# Designing a minibinder against a Thalassoglobus polyketide cyclase / dehydrase and lipid transport protein

Target sequence: MPVFENTSSLACSVEGLFDFMSRPENVVKVSNPDLGIKFVSPPETLSQGVELEFQIASFGQIHTLKYQVVEYNSPSLIVEEQREGPMKAWRHHHIYQAGPDGCSKIDRVEFEPPGGMVGFFLTEAKIIDQLEDGMFIRDQKLKEFIEQGIIS

Starting binder: SIRQIVKEQIEEAAEELKDDEEKTALIVAFFVVFNNSKKSDIEKVEELIEKMKAFVEANKDNEDYKKIVEAFEKLIKLNEKLLEKAKAQ

In silico complex, binder last:
């Protein structure tokens, strides 16, 4: 099973970053806006067992994706699993720990790519490329929020 | 913008298909190419054409994929014209 791992060093507290990232509203703020992500009736804050539904509405056709929080251990860990979406399997560990600048966030993604026509385009290599680009964008936006004092 | 033009091409092609996997393949083809902060729009169009051509070549003899192959063939022609215009400016 392919694994992607990324470590981000951020100048904020572990608790501050965990709390910020535990709010679906904030996750959207640090995502690539070109994806057009819209959560469907999200909770204000994540918790154990919450199911997240979101849609990509930018194509006039709506594709629904569902993920579930399968582990929630504040302030150090959130684990999400795909319940409905393109992958055969997807599990994402969001790990928060002390680091040299204040917080180290580790993202570990275990995934199985789709098969068929979709798998022709959404390959392992391309999924890794997308994850790398997503982490780059997220980290830029997080650093802006830290500089603004929104995350401390 | 080039991204918006290509997005609208994909939307129109997807609306003409009835199969959800085919629609998803078109949409995913766009996203995996255009969701890249490190490439220019010209490079993205070039990559999209390359990937669509590869799909067509791999699947041209699969009767089950006839409609999606035809959709990609139309998209290839449209994007070759778009690329030609973009490079001339």
């Amino acid at each position: 099973m392919p694994v992607f791992e990324n470590t981000s060093s951020l100048a904020c507290s572990v608790e501050g970053l965990f709390d910020f990232m535990s709010r679906p509203e904030n996750v959207v703020k640090v995502s690539n806006p070109d994806l057009g992500i819209k959560f469907v009736s999200p909770p204000e804050t994540l918790s154990q067992g919450v199911e997240l539904e979101f849609q990509i509405a930018s194509f006039g056709q709506i594709h629904t994706l569902k993920y579930q929080v399968v582990e929630y251990n504040s302030p150090s860990l959130i684990v999400e699993e795909q319940r409905e979406g393109p992958m055969k399997a997807w599990r994402h560990h969001h790990i928060y720990q002390a680091g040299p600048d204040g917080c180290s966030k580790i993202d570990r993604v275990e995934f199985e790519p789709p098969g068929g026509m979709v798998g022709f385009f959404l390959t392992e290599a391309k999924i890794i490329d997308q994850l790398e680009d997503g982490m780059f964008i997220r980290d830029q936006k997080l650093k802006e929020f830290i500089e603004q004092g929104i995350i401390s | 913008s080039i991204r918006q033009i290509v997005k609208e091409q994909i939307e129109e092609a997807a609306e003409e298909l009835k199969d959800d996997e085919e629609k998803t393949a078109l949409i995913v083809a766009f996203f995996v190419v255009f969701n890249n902060s490190k490439k220019s729009d010209i490079e993205k169009v070039e990559e999209l054409i390359e990937k669509m051509k590869a799909f067509v070549e791999a699947n041209k003899d699969n009767e089950d994929y006839k409609k999606i192959v035809e959709a990609f063939e139309k998209l290839i022609k449209l994007n070759e014209k778009l690329l030609e215009k973009a490079k001339a400016q």

All structures and effects on binding described here were predicted by computation, not measured.

## Trial 1

E15Q+F30H left predicted binding essentially unchanged, so the starting design remained the current lead. Binder Glu15, in helix 1, had only grazed target Gln61, and glutamine made no steady contact. In helix 2, His30 lay against target Phe59 as Phe30 had, suggesting that this contact tolerated a smaller, more polar ring.

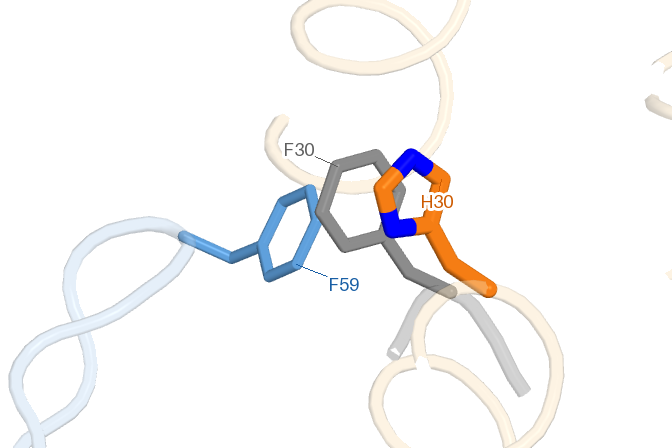
F30H beside target Phe59, with the old side chain in gray, the new one in orange and target residues in blue. Dashes in these pictures mark polar contacts in a single prediction; the text follows the consensus of the predictions, so the two can differ.

## Trial 2

With K7S+F30A the modelled interface improved, and this design became the current lead. Binder Ser7, in helix 1, gave up the lysine's hydrogen bond to the backbone of target Ser58, but both Ser7 and Ala30 still touched target Phe59. Binder Glu11 now reached target Gly60, and binder Phe34 met Phe59. Smaller side chains may have let this target loop settle between the helices, although neither substitution can be credited alone.

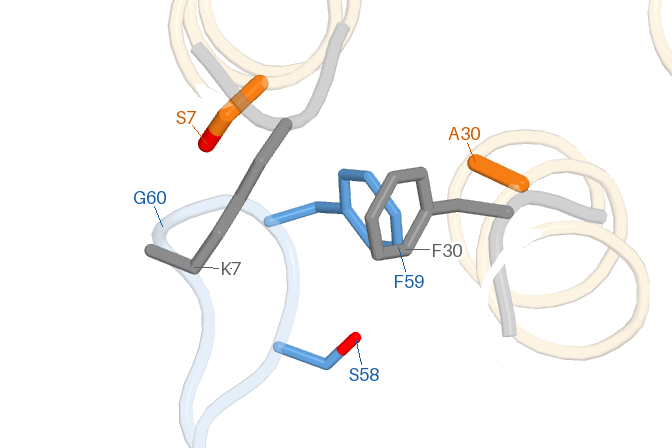
K7S and F30A with target Ser58, Phe59 and Gly60.

## Trial 3

I27Q+F34W made no appreciable difference to predicted binding and was not kept. In helix 2, Gln27 retained the isoleucine's contacts with target Gln61 and His63, added a hydrogen bond to His63 and touched target Phe59. Trp34 rested on Phe59 much as Phe34 had. Binder Asn35, however, lost its hydrogen bonds to target Asn32 and Gln130, so gains and losses may have cancelled.

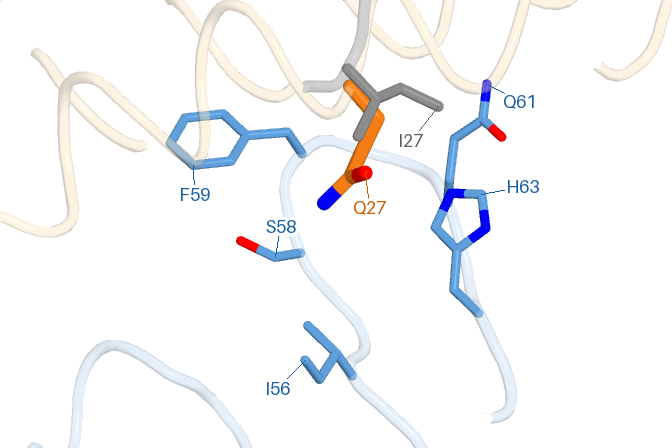
I27Q among target Ile56, Ser58, Phe59, Gln61 and His63.

## Trial 4

F31L+N36R was predicted to impair binding and was set aside. Binder Phe31, in helix 2, had packed against target Leu35, Ser58 and Phe59, and the smaller leucine no longer reached Leu35. In the following loop, Asn36 had hardly met target Asp133. Arg36 formed salt bridges with target Asp129 and Asp133, but lay near the positive charge of target Lys126, while binder Ser37 lost its hydrogen bonds to Asp133. The new salt bridges apparently did not make up for the losses.

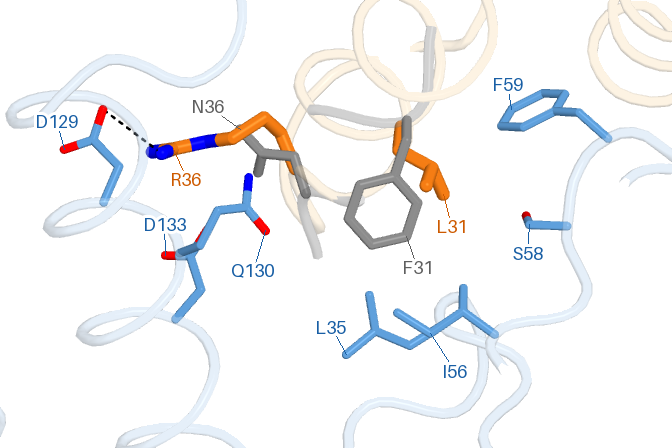
F31L and N36R with target Leu35, Ile56, Ser58, Phe59, Asp129, Gln130 and Asp133.

## Trial 5

Predicted binding was much weaker with F31Y+F72Y, and the current lead stood. Binder Tyr31 kept the phenylalanine's partners and added target Ile56, while Tyr72, in helix 4, still packed against target Phe121. The contacts did not explain the drop. One possibility is that a new hydroxyl was buried in nonpolar surroundings without a hydrogen-bond partner.

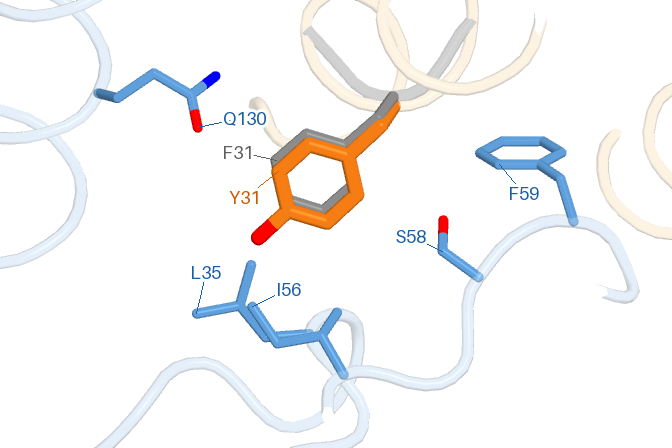
F31Y with target Leu35, Ile56, Ser58, Phe59 and Gln130.

## Trial 6

The modelled interface deteriorated sharply with A25F+F34L, which was discarded. Binder Ala25, in helix 2, had touched target Met117, and phenylalanine extended to target Val118 and Phe121 as well. Yet binder Glu21 and Glu22 lost interactions with Met117, and binder Thr24 lost Val118, as though the ring had wedged the surfaces apart. Leu34 preserved the contact with target Phe59, though it may have shared in the damage.

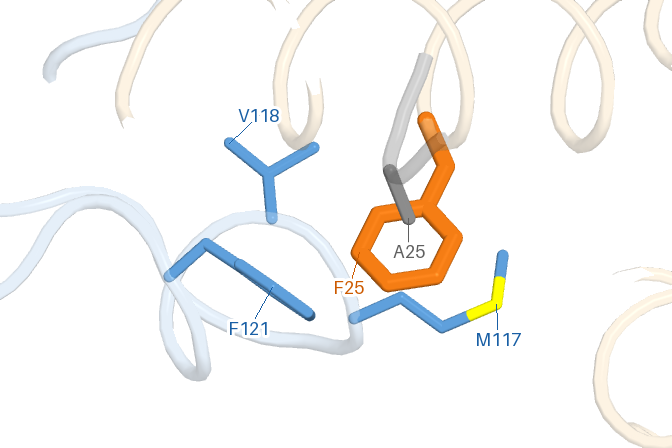
A25F against target Met117, Val118 and Phe121.

## Trial 7

E22Q+N36M was expected to enhance affinity and became the current lead. Gln22, in helix 2, packed against target Met117 as the glutamate had. The loop changed more: in place of Asn36's glancing contact with target Asp133, Met36 lay against target Leu122, Lys126 and Gln130 and made a backbone hydrogen bond to Lys126. A flexible, uncharged side chain plausibly suited the aliphatic portions of these residues, although removing the charge at binder position 22 may also have helped.

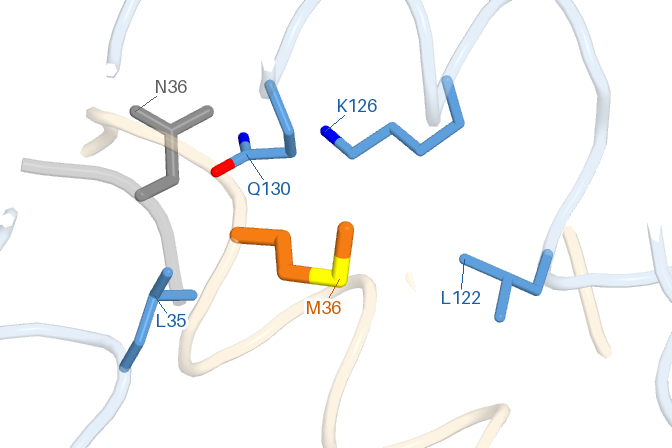
N36M with target Leu35, Leu122, Lys126 and Gln130, the old binder superposed on the new pose.

## Trial 8

N35T+K38R strengthened predicted binding, and both substitutions were carried forward in the current lead. At the end of helix 2, Asn35 had hydrogen-bonded to the backbone of target Asp34. Thr35 packed against target Asp34 and Leu35, hydrogen-bonded to target Gln130 and made a backbone hydrogen bond to target Asn32. Threonine's methyl and hydroxyl seemed well matched to this mixed site.

In the loop, Lys38 had only brushed target Asp133 and Ile137, whereas Arg38 formed a salt bridge with Asp133 and lay against target Phe136. Binder Met36 traded target Leu122 for Asp129, and binder Arg3 gained a salt bridge with target Asp34.

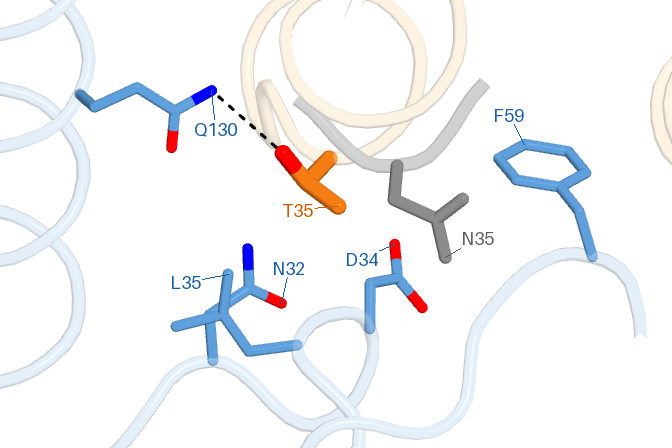
N35T with target Asn32, Asp34, Leu35, Phe59 and Gln130.

## Trial 9

By the model, A25I+K51Y was less likely to bind, and it was dropped. Binder Ile25 added target Phe121 to the alanine's contacts with Met117 and Val118. In helix 3, Tyr51 kept the lysine's contact with Phe121 and hydrogen-bonded to target Lys126. Meanwhile binder Glu21, Gln22 and Ile68 all lost their packing on Met117. As with Phe25, extra bulk seemed to disturb the fit around this methionine, though neither enlargement was tested alone.

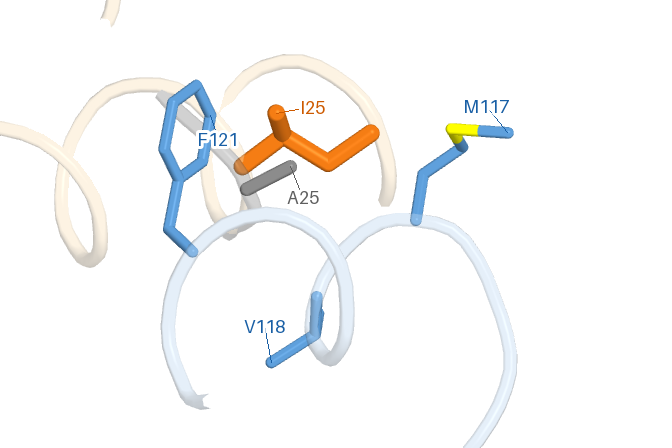
A25I against target Met117, Val118 and Phe121.

## Trial 10

E11A+M36K was expected to reduce affinity substantially and was not adopted. Binder Glu11 had packed against target Phe59 and Gly60, which alanine scarcely reached. Met36 had covered target Asp129, Gln130 and Asp133, whereas Lys36 only skimmed the aspartates and formed no salt bridge despite its complementary charge. Packing thus thinned at two separate sites, and either could have been responsible.

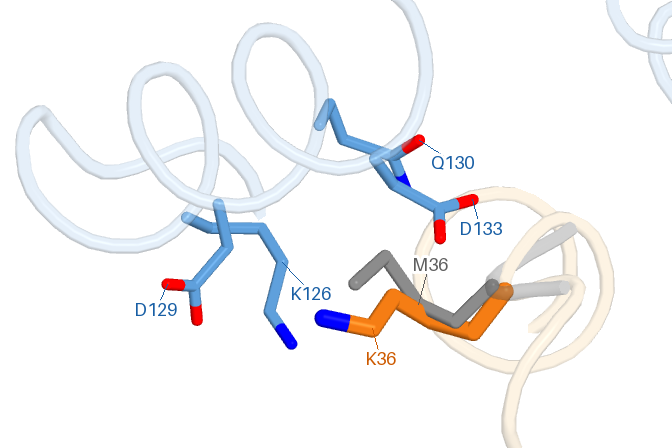
M36K near target Lys126, Asp129, Gln130 and Asp133.

## Trial 11

E11A+M36R also left predicted binding far weaker than that of the current lead, which was retained. Binder Ala11 again fell short of target Phe59 and Gly60. Unlike lysine, Arg36 formed salt bridges with target Asp129 and Asp133, but it lost methionine's contact with Gln130 and approached the like-charged Lys126. Binder Ser37 lost a hydrogen bond to Asp133, and binder Arg38 left target Phe136. Positive charge at position 36 looked unhelpful, although the shared E11A could have accounted for much of both this drop and the previous one.

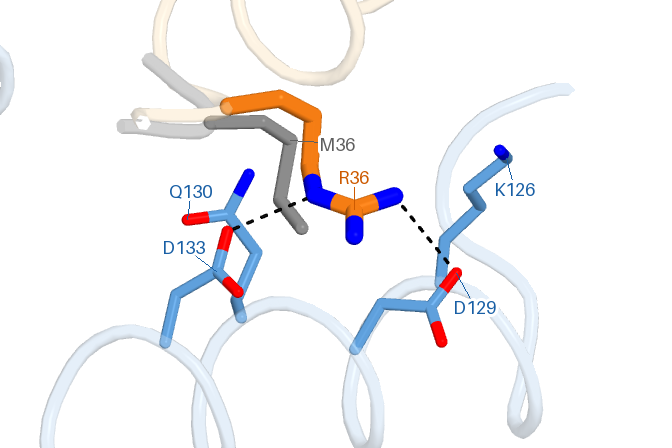
M36R near target Lys126, Asp129, Gln130 and Asp133.

## Trial 12

With F34A+T35D the modelled interface deteriorated greatly, and the pair was rejected. Binder Phe34 had been only marginally in touch with the target, and alanine made no steady contact. Binder Asp35 abandoned threonine's partners, target Asn32, Asp34, Leu35 and Gln130, for Ser58 and Phe59. The whole pose shifted, and binder Glu11 and Ile27 came off Phe59. Repulsion between the new carboxylate and target Asp34 may have contributed, as may the loss of the phenyl ring.

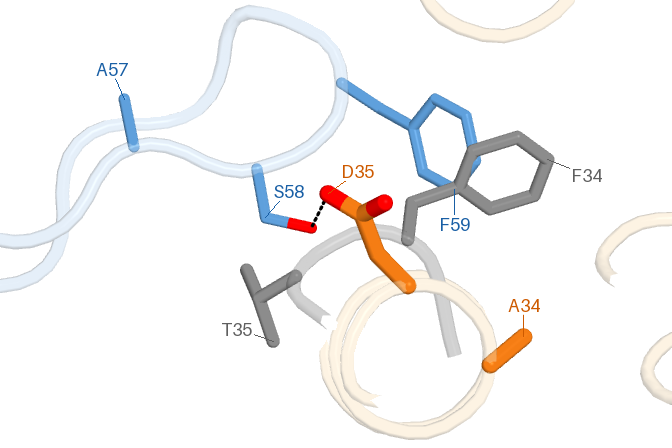
T35D and F34A with target Ala57, Ser58 and Phe59, the old binder superposed on the new pose.

## Trial 13

Predicted binding held about level with I27F+S37R, so the current lead stayed. Binder Phe27 added target Ile56, Ser58 and His63 to isoleucine's contacts with Phe59 and Gln61. Arg37 lost serine's side-chain hydrogen bond to target Asp133 but kept the backbone one, reached target Asn32 and Pro33, and formed a salt bridge with target Asp34. Binder Arg3 lost its own bridge to Asp34, and binder Glu11 left Phe59, so the larger residues may mainly have redistributed the interactions.

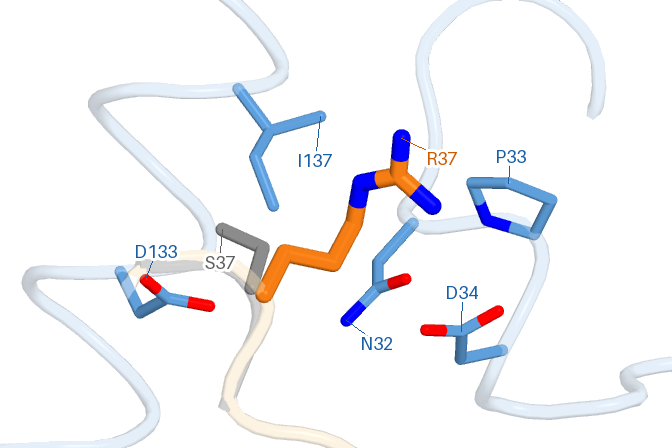
S37R with target Asn32, Pro33, Asp34, Asp133 and Ile137.

## Trial 14

R38F+E47V weakened predicted binding and was not carried forward. Binder Phe38 still packed against target Phe136 but could not replace arginine's salt bridge with target Asp133. In helix 3, Glu47 had paired with target Lys126, and valine made no steady contact. Binder Arg3 also lost its bridge to target Asp34. The loss of these charge pairs was a likely cause, though their separate contributions remained unknown.

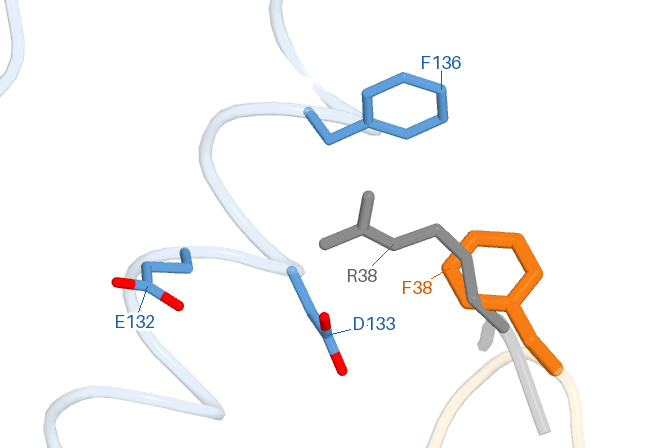
R38F near target Glu132, Asp133 and Phe136.

## Trial 15

The model rated R3K+T35W much less likely to bind, and the current lead was unchanged. In helix 1, Lys3 made no steady contact where arginine had paired with target Asp34. Binder Trp35 lay against target Phe59, giving up threonine's packing and its hydrogen bonds to target Asn32 and Gln130. Binder Met36 also slipped off target Asp129 and Asp133. The indole was probably too large for the threonine's site, although R3K may have added to the loss.

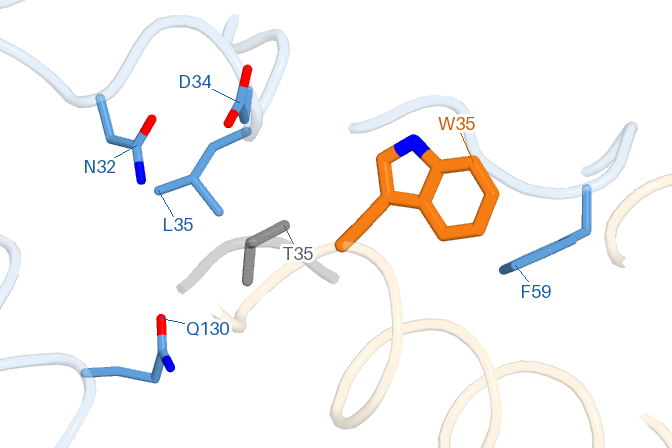
T35W with target Asn32, Asp34, Leu35, Phe59 and Gln130.

## Trial 16

R38I+K51R was predicted to impair binding severely and was discarded. Binder Ile38 held neither of arginine's partners, target Asp133 and Phe136, although binder Lys39 took up a salt bridge with Asp133. Arg51 left the lysine's partner, target Phe121, to pack against Phe120 and hydrogen-bond to its backbone. The larger drop than in trial 14 could reflect the additional loss of Phe136, the rearrangement at position 51, or both.

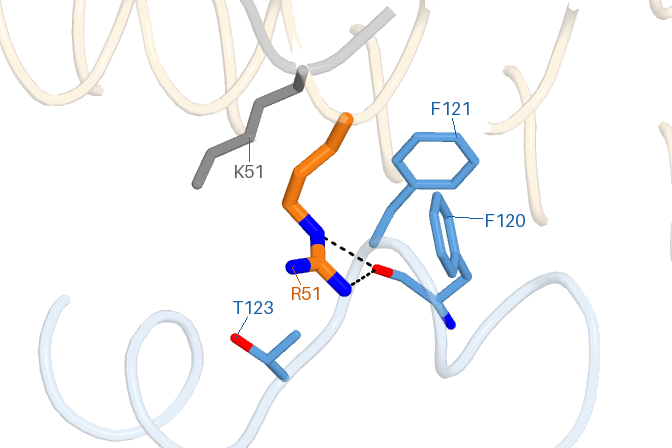
K51R near target Phe120, Phe121 and Thr123.

## The final design

The best design came from trial 8 and carried K7S+E22Q+F30A+N35T+N36M+K38R. Its predicted binding was far stronger than that of the starting binder, and its interface was modelled with confidence.

Final binder: SIRQIVSEQIEEAAEELKDDEQKTALIVAAFVVFTMSRKSDIEKVEELIEKMKAFVEANKDNEDYKKIVEAFEKLIKLNEKLLEKAKAQ

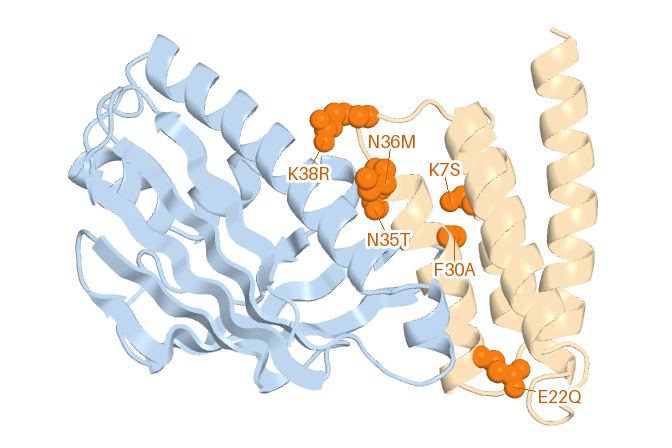
The whole final complex, with the target in pale blue, the binder in pale orange and side chains that differ from the start as orange spheres.

## What this target wants from a binder

Because substitutions came in pairs, the preferences at individual positions are inferences. Around target Phe59, the predictions favor small residues at binder positions 7 and 30, with Ile10 and Glu11 packing alongside and phenylalanine, rather than leucine or tyrosine, at position 31. Position 27 appeared tolerant of both polar and aromatic side chains.

Target Met117, Val118, Phe120 and Phe121 formed another nonpolar patch, covered by binder residues including Ala25, Val28, Phe55, Ile68 and Phe72. Here the predictions favor keeping position 25 small and retaining Lys51 and Phe72.

Near target Asp34 and the helix running from Lys126 to Phe136, they favor a compact threonine at binder position 35, an uncharged methionine at 36 and an arginine at 38 that meets both Asp133 and Phe136. Binder Arg3 and Glu47 supplied salt bridges to target Asp34 and Lys126. The changes to avoid, by the model, are bulk at 25, an acid or a large ring at 35, positive charge at 36, nonpolar replacements at 38 and possibly truncation of Glu11.